# Side-chain swaps in a nanobody against an HMA domain-containing protein

The surface this nanobody covered on its target, an HMA domain-containing protein, combined beta strands with neighbouring helical segments. The strands mixed polar and nonpolar side chains, while the helical parts displayed leucine, methionine and phenylalanine. All structures and binding outcomes here came from prediction, and none was measured.

Target sequence: MKKTYKIEVDCASCALKMEDATKTVEGVKDACVNFMLQKMTVEFGDGQDDKKVMKAVLKACRKVEDDCEIEF

Starting nanobody (VHH): DVQLVESGGGLVQPGGSLRLSCAASGDIGFIPLMGWYRQAPGKQRELVATILSDGTTRYADSVKGRFTISRDNAKNTVYLQMNSLRPEDTAVYYCNAWVEYSADGIDAYWGQGTLVTVSS

The two are predicted to dock like this:
Amino acid sequence: MKKTYKIEVDCASCALKMEDATKTVEGVKDACVNFMLQKMTVEFGDGQDDKKVMKAVLKACRKVEDDCEIEF
Amino acid sequence: DVQLVESGGGLVQPGGSLRLSCAASGDIGFIPLMGWYRQAPGKQRELVATILSDGTTRYADSVKGRFTISRDNAKNTVYLQMNSLRPEDTAVYYCNAWVEYSADGIDAYWGQGTLVTVSS
């Protein structure tokens, strides 16, 4: 299952760091974060609770940018 | 569903050139953004170049002046012309595309990767 979200990203290097951080979260198979589009695509592992996983993803992204917001 | 297939990788000597291609196929409405990323052994995946549907391009500083990204919107294909190749350009190169479906859907897709080795 793949879903795309609006994400606030301040720079292109930050987007890449958030992408890498998101891929480390349990339940995430793959991810892509794009600064120009302000979008994040997450591919979830089978049987994963996407809202629970996205809470962990937001936490990981906030380690990159403290004020990061994701609309999920 | 959408598939991205890269081609054009290989072994080349320093100073040489390669041209990568990536074709998108499947259920495609519109592709606002295509790009190339690369991942060297033991390193994180990094942006190489991106191109918007209107032809606007962006490059990583490390490849500016040596690499050229282009796209053929009619074929849903993106290209990377790589000139003056260096050993540090050795990596698996991944195609990336953001694809619009219906009125409110967009997702990102990755290709399988194509290996570029620059070695004397």

Numbering runs sequentially along each chain, without an antibody numbering scheme.

In the starting model, the binder's CDR3 lay along the strands. Its W98 rested against target C32, N34, L37, K39 and M40, and residues 106 to 108 hydrogen-bonded to target K2, T4 and T41. L52 in CDR2 met target M36. The framework contributed too, with L47 against target L16, W110 against target C32, Q44 against target D20, and a salt bridge from R45 to target D30.

Each mutant carried one swap in the binder and was compared with the parent sequence, meaning the best design up to that point.

## D107→W

Following D107→W, the binder was predicted to hold the target about as tightly as the parent sequence, so the swap was not kept. This CDR3 aspartate had touched target K2 and hydrogen-bonded to T4. Tryptophan gave up that bond but spread over target K2, K3, T41 and V42. Elsewhere the contacts shifted, including loss of the binder's R45 salt bridge, so gains and losses may have cancelled.

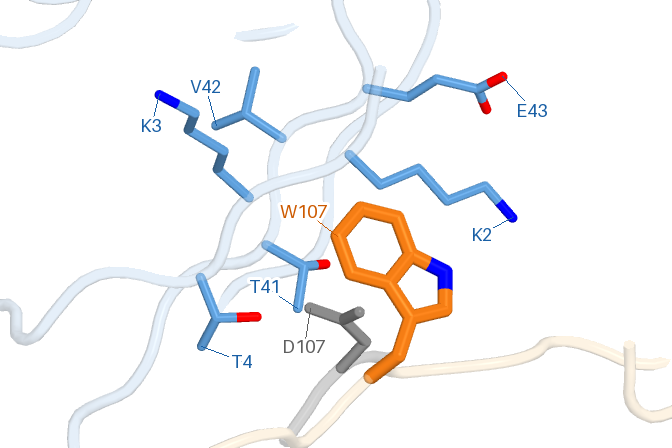
D107→W beside target K2, K3, T4 and T41 to E43, with the old side chain gray, the new one orange and target residues blue. In every panel, a dashed line is a polar contact in that particular model; only those that persist from model to model count as bonds in the text.

## L33→I

Once L33→I was introduced in CDR1, the modelled interaction stayed about the same, and L33 remained. Leucine had only grazed target N34 and L37, whereas isoleucine settled against M36 and L37. That nonpolar contact was possibly offset by losses elsewhere: the binder's Q44 contact, its R45 salt bridge and the backbone hydrogen bond from A108 to target T41.

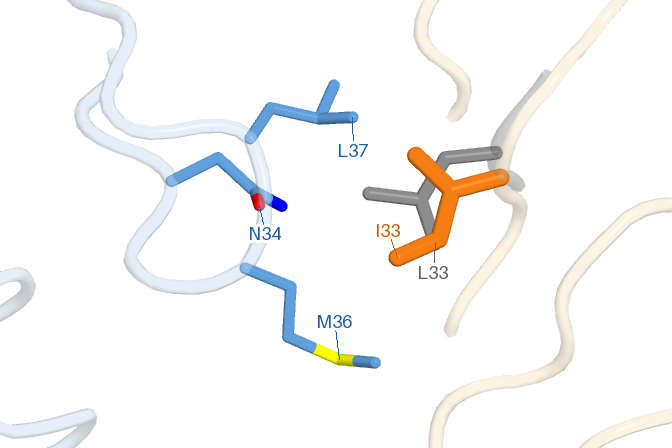
L33→I with target N34, M36 and L37.

## L33→V

Predicted affinity after L33→V stood above that of the parent sequence, and the swap was carried forward. Valine sat against target L37, binder P32 joined it there, and binder W98 extended to target V33 and T41. The shorter side chain may have let the loops seat more closely. That apparently outweighed losing the Q44 contact, the R45 salt bridge and the hydrogen bond from binder D107 to target T4.

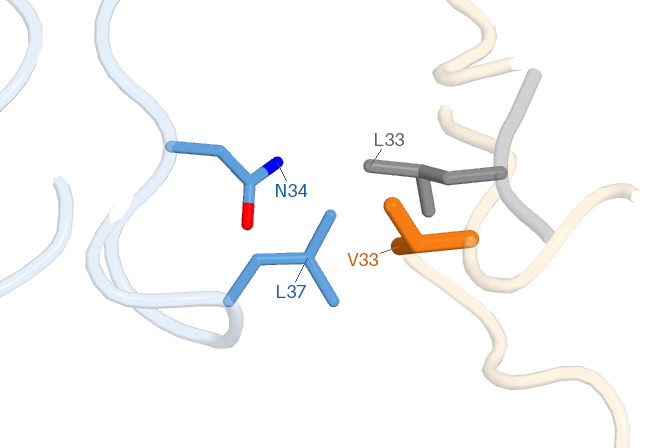
L33→V with target N34 and L37.

## R58→E

Following R58→E, the binder was expected to bind less tightly, and the swap was dropped. The CDR2 arginine had brushed target F35, and glutamate made only glancing contact with target A12 and M36. A carboxylate probably suited these nonpolar neighbours poorly, even though binder A108 gained a backbone hydrogen bond to target K2.

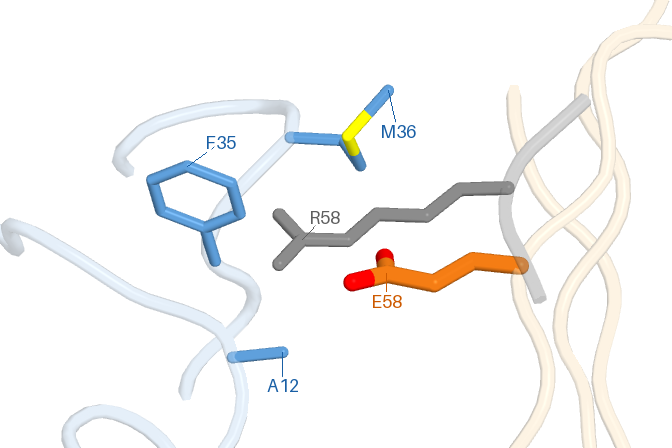
R58→E near target A12, F35 and M36.

## I106→Q

With I106→Q in place, the predicted interaction weakened sharply, so isoleucine stayed. This CDR3 residue had lain against target T4 and K39 while its backbone hydrogen-bonded to T4. The mutant could not be placed reliably on the target. Glutamine can make the same backbone bond, so the likelier problem was losing a branched, nonpolar side chain that favors an extended strand.

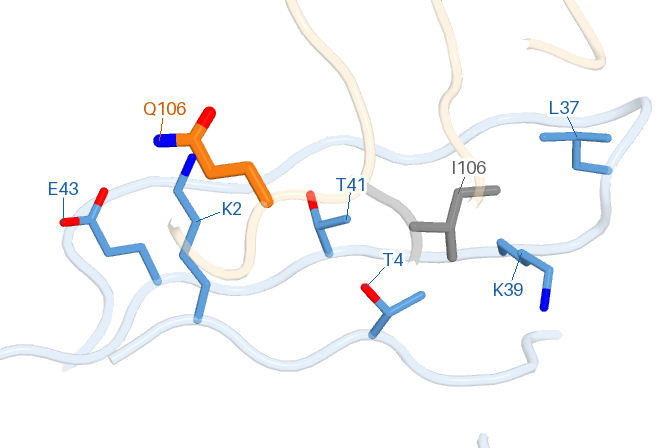
I106→Q laid onto the earlier design's pose, with target K2, T4, L37, K39, T41 and E43.

## G105→F

Computed affinity after G105→F rose above that of the parent sequence, and this mutant became the new parent. The CDR3 glycine had made no steady contact, and phenylalanine only skimmed target K2 and T4. So little contact hardly explained the gain, although replacing a flexible glycine might have steadied the loop.

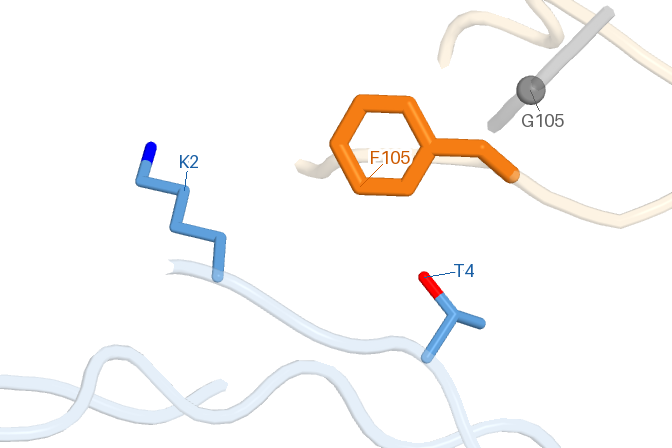
G105→F with target K2 and T4.

## T50→I

Following T50→I in CDR2, the binder was predicted to bind less tightly, and threonine was retained. Both side chains touched target M36, so the contacts did not reveal the cause. Isoleucine would normally suit a methionine neighbour, but its extra bulk may have been awkward here.

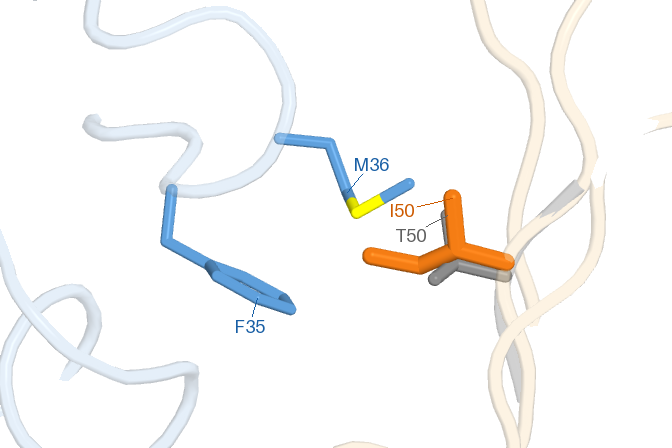
T50→I with target F35 and M36.

## D107→T

Once D107→T was introduced, the modelled interaction weakened, and the mutant was set aside. In this parent, aspartate formed a salt bridge with target K2. Threonine only grazed target K2, T4 and T41, plausibly giving up the charge pair without adding useful surface. Binder L47 and R58 also lost their contacts with target A12 and F35, while I106 shifted from target T4 toward K39.

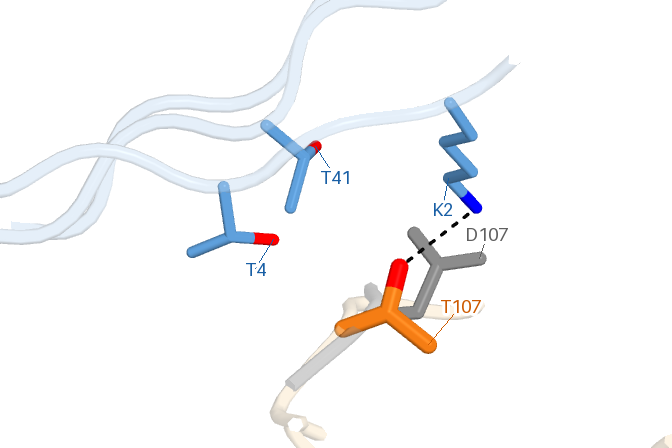
D107→T with target K2, T4 and T41.

## R58→I

Predicted affinity after R58→I was roughly level with that of the parent sequence, which was left unchanged. Arginine now lay against target F35 and M36, and isoleucine met the same pair. Hydrocarbon seemed able to stand in for arginine, suggesting that the positive charge was dispensable.

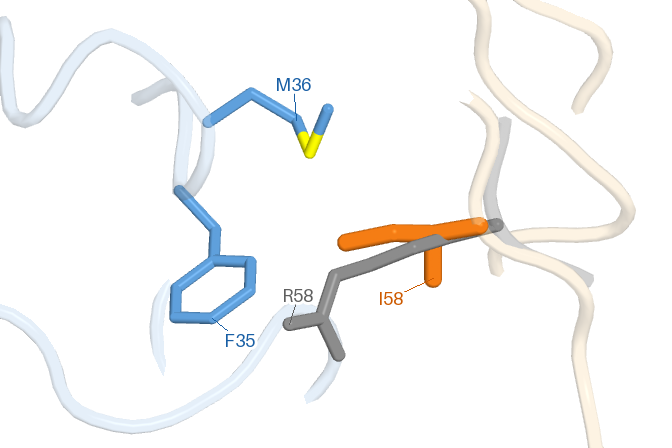
R58→I with target F35 and M36.

## L52→F

Following L52→F, the binder was expected to bind far less tightly, and leucine was kept. It had rested on target M36 from CDR2, but the mutant gave no dependable bound model. Both residues are hydrophobic, so the size and rigidity of the ring were the more likely trouble.

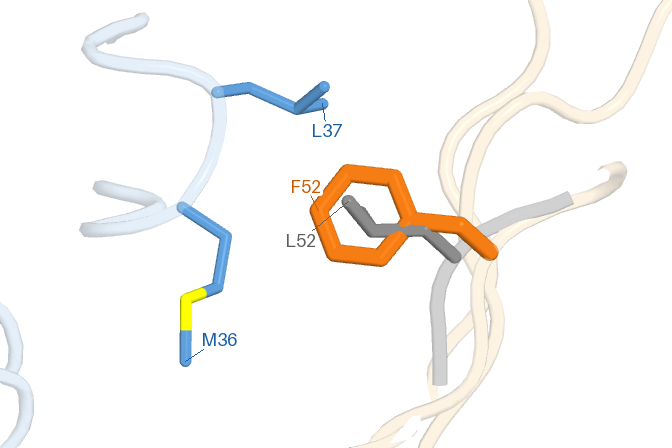
L52→F with target M36 and L37.

## W98→T

Once W98→T was made, the predicted interaction weakened drastically, and the swap was discarded. The CDR3 tryptophan had spanned target C32, V33, N34, L37, K39, M40 and T41. With threonine, the binder's position became uncertain. A small side chain presumably could not replace that broad ring at the centre of the interface.

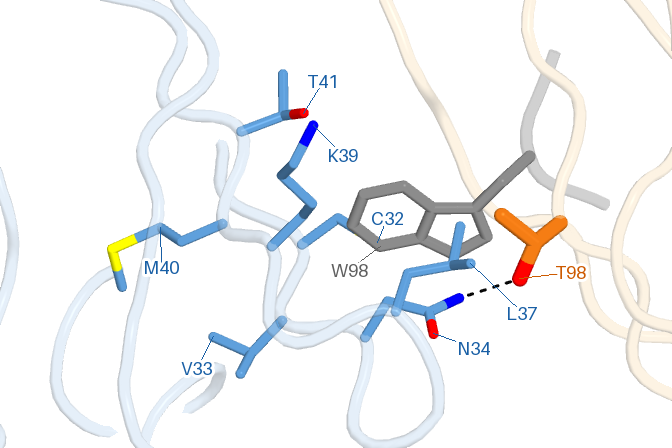
W98→T with target C32 to N34, L37 and K39 to T41.

## T50→S

Modelled affinity after T50→S remained near that of the parent sequence, so T50 stayed. Serine lacks threonine's methyl group and only just reached target M36. Loosening that contact cost little, which suggested that this position tolerated shrinking more readily than growing.

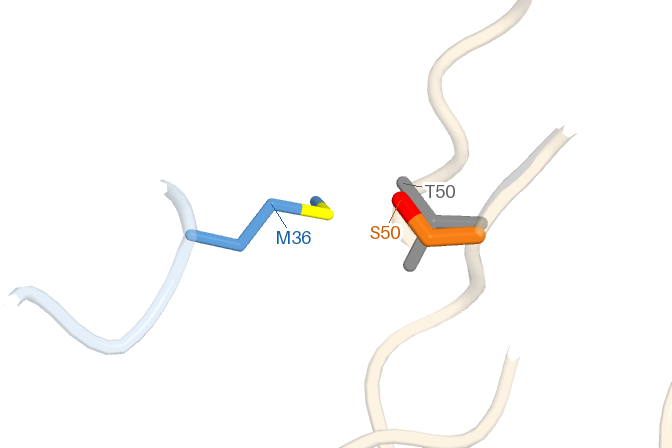
T50→S with target M36.

## P32→Y

Following P32→Y in CDR1, the binder was predicted to bind much less tightly, and proline remained. It had nestled against target L37, whereas the tyrosine mutant had no trustworthy placement. The large ring may have crowded that spot, though this mutant alone could not separate crowding from a change in loop shape.

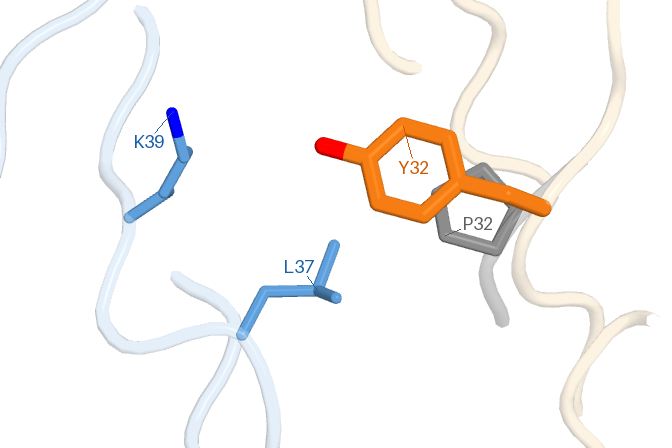
P32→Y with target L37 and K39.

## D107→W with V33 and F105 present

Once D107→W was introduced into this parent, the modelled interaction strengthened, and the swap was carried forward. Tryptophan traded the salt bridge to target K2 for contact across K2, T41, V42 and E43, while binder W98 lost touch with target M40. Broad coverage of the strands seemingly repaid the lost charge pair, as threonine had not.

The same swap had been neutral in the starting design. V33 and F105 had both arrived since, so neither could be singled out as the reason for the difference.

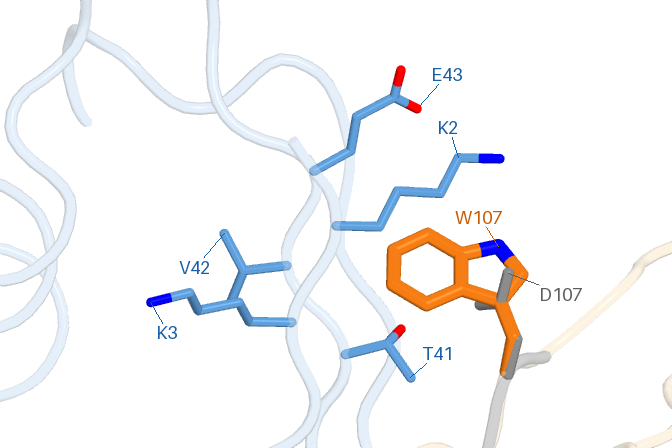
D107→W with target K2, K3 and T41 to E43.

## N96→I

Predicted affinity after N96→I fell far below that of the parent sequence, so asparagine stayed. At the base of CDR3, it had made only faint contact with target C32 and N34, and the mutant yielded no credible complex. Those contacts did not account for so large a drop. Asparagine may have supported the loop or left room for its neighbours.

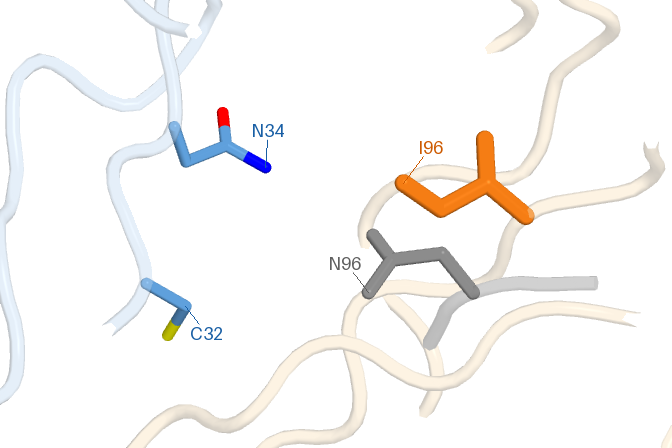
N96→I with target C32 and N34.

## V33→I

Following V33→I, the binder was expected to bind about as tightly as the parent sequence, and valine was retained. Isoleucine kept the contact with target L37 and added M36, without a clear benefit. It had now matched both leucine and valine in different backgrounds, which cautioned against reading a strict size rule into this position.

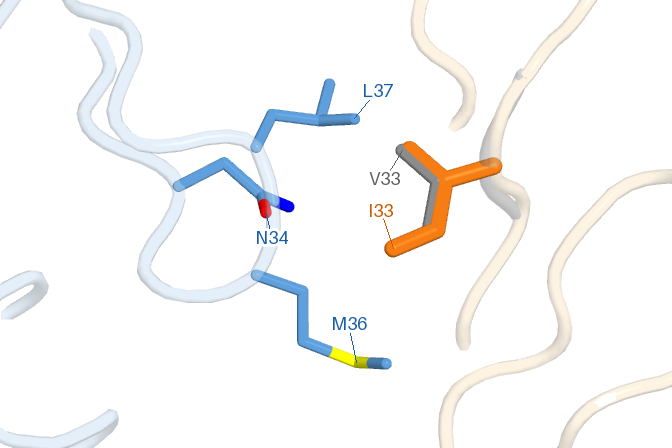
V33→I with target N34, M36 and L37.

## T50→F

Once T50→F was introduced, the computed interaction weakened greatly, and the swap was dropped. Phenylalanine still touched target M36, as threonine had, so the contacts alone gave no explanation. The series did suggest limited room: serine was tolerated, isoleucine hurt, and phenylalanine hurt much more.

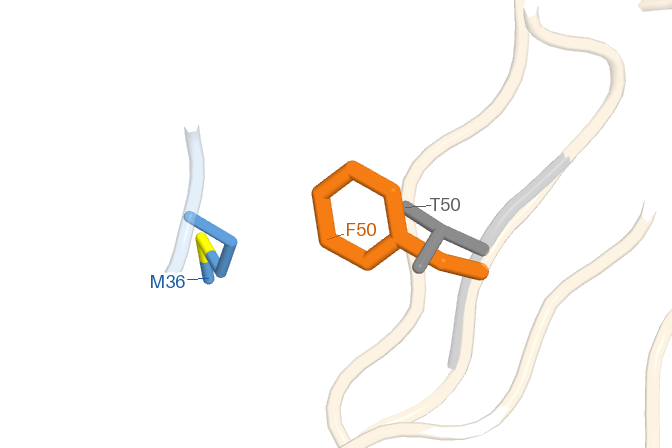
T50→F with target M36.

## R58→L

Predicted affinity after R58→L stood above that of the parent sequence, and the swap was kept. In this parent, arginine lay against target F35 alone, while leucine engaged both F35 and M36. A nonpolar side chain plausibly suited that pair, in keeping with glutamate's poor showing. Isoleucine had reached both without a gain, so branching or the changed background probably mattered too.

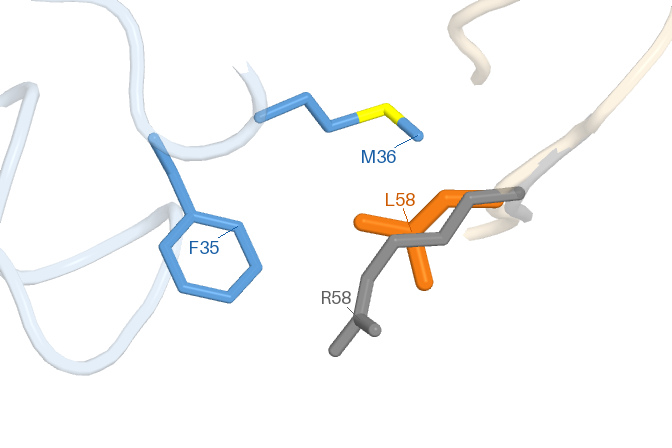
R58→L with target F35 and M36.

## P32→A

Following P32→A, the binder was predicted to bind about as tightly as the parent sequence, so proline stayed. Alanine preserved the contact with target L37. Proline's ring therefore seemed unnecessary, making bulk the more likely explanation for the tyrosine result.

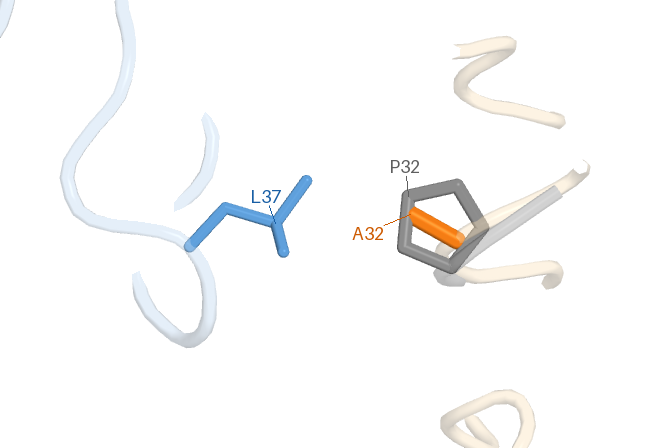
P32→A with target L37.

## The resulting design

The best design carried L33→V, R58→L, G105→F and D107→W. It was predicted to bind far better than the starting nanobody, with a confidently modelled interface.

Final sequence: DVQLVESGGGLVQPGGSLRLSCAASGDIGFIPVMGWYRQAPGKQRELVATILSDGTTLYADSVKGRFTISRDNAKNTVYLQMNSLRPEDTAVYYCNAWVEYSADFIWAYWGQGTLVTVSS

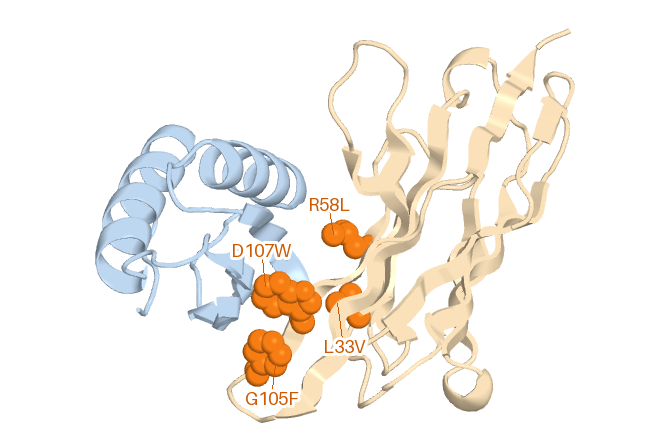
The whole final complex, with the target pale blue, the binder pale orange and side chains that differ from the start as orange spheres.

## What this target wants from a binder

On the strands, the predictions favored broad, largely nonpolar coverage from CDR3. Binder W98 anchored the region from target C32 to T41, with A108 and W110 also meeting C32. I106 combined a backbone hydrogen bond to target T4 with side-chain contact to T4 and K39. Phenylalanine at 105 sat against target K2 in the final model, and tryptophan at 107 covered K2 and T41 to E43, though its benefit depended on the background.

Around target F35, M36 and L37, the predictions favored small or medium side chains. In the binder, that meant proline or alanine at 32, valine or isoleucine at 33, threonine or serine at 50, and leucine at 52 and 58. Framework Y37 and L47 completed the interface against target L16 and A12.

The models argued against aromatic rings at binder positions 32, 50 and 52, isoleucine at 50, and glutamate at 58. They also disfavored threonine at 98 or 107, glutamine at 106, and isoleucine in place of N96, despite how little that asparagine touched the target.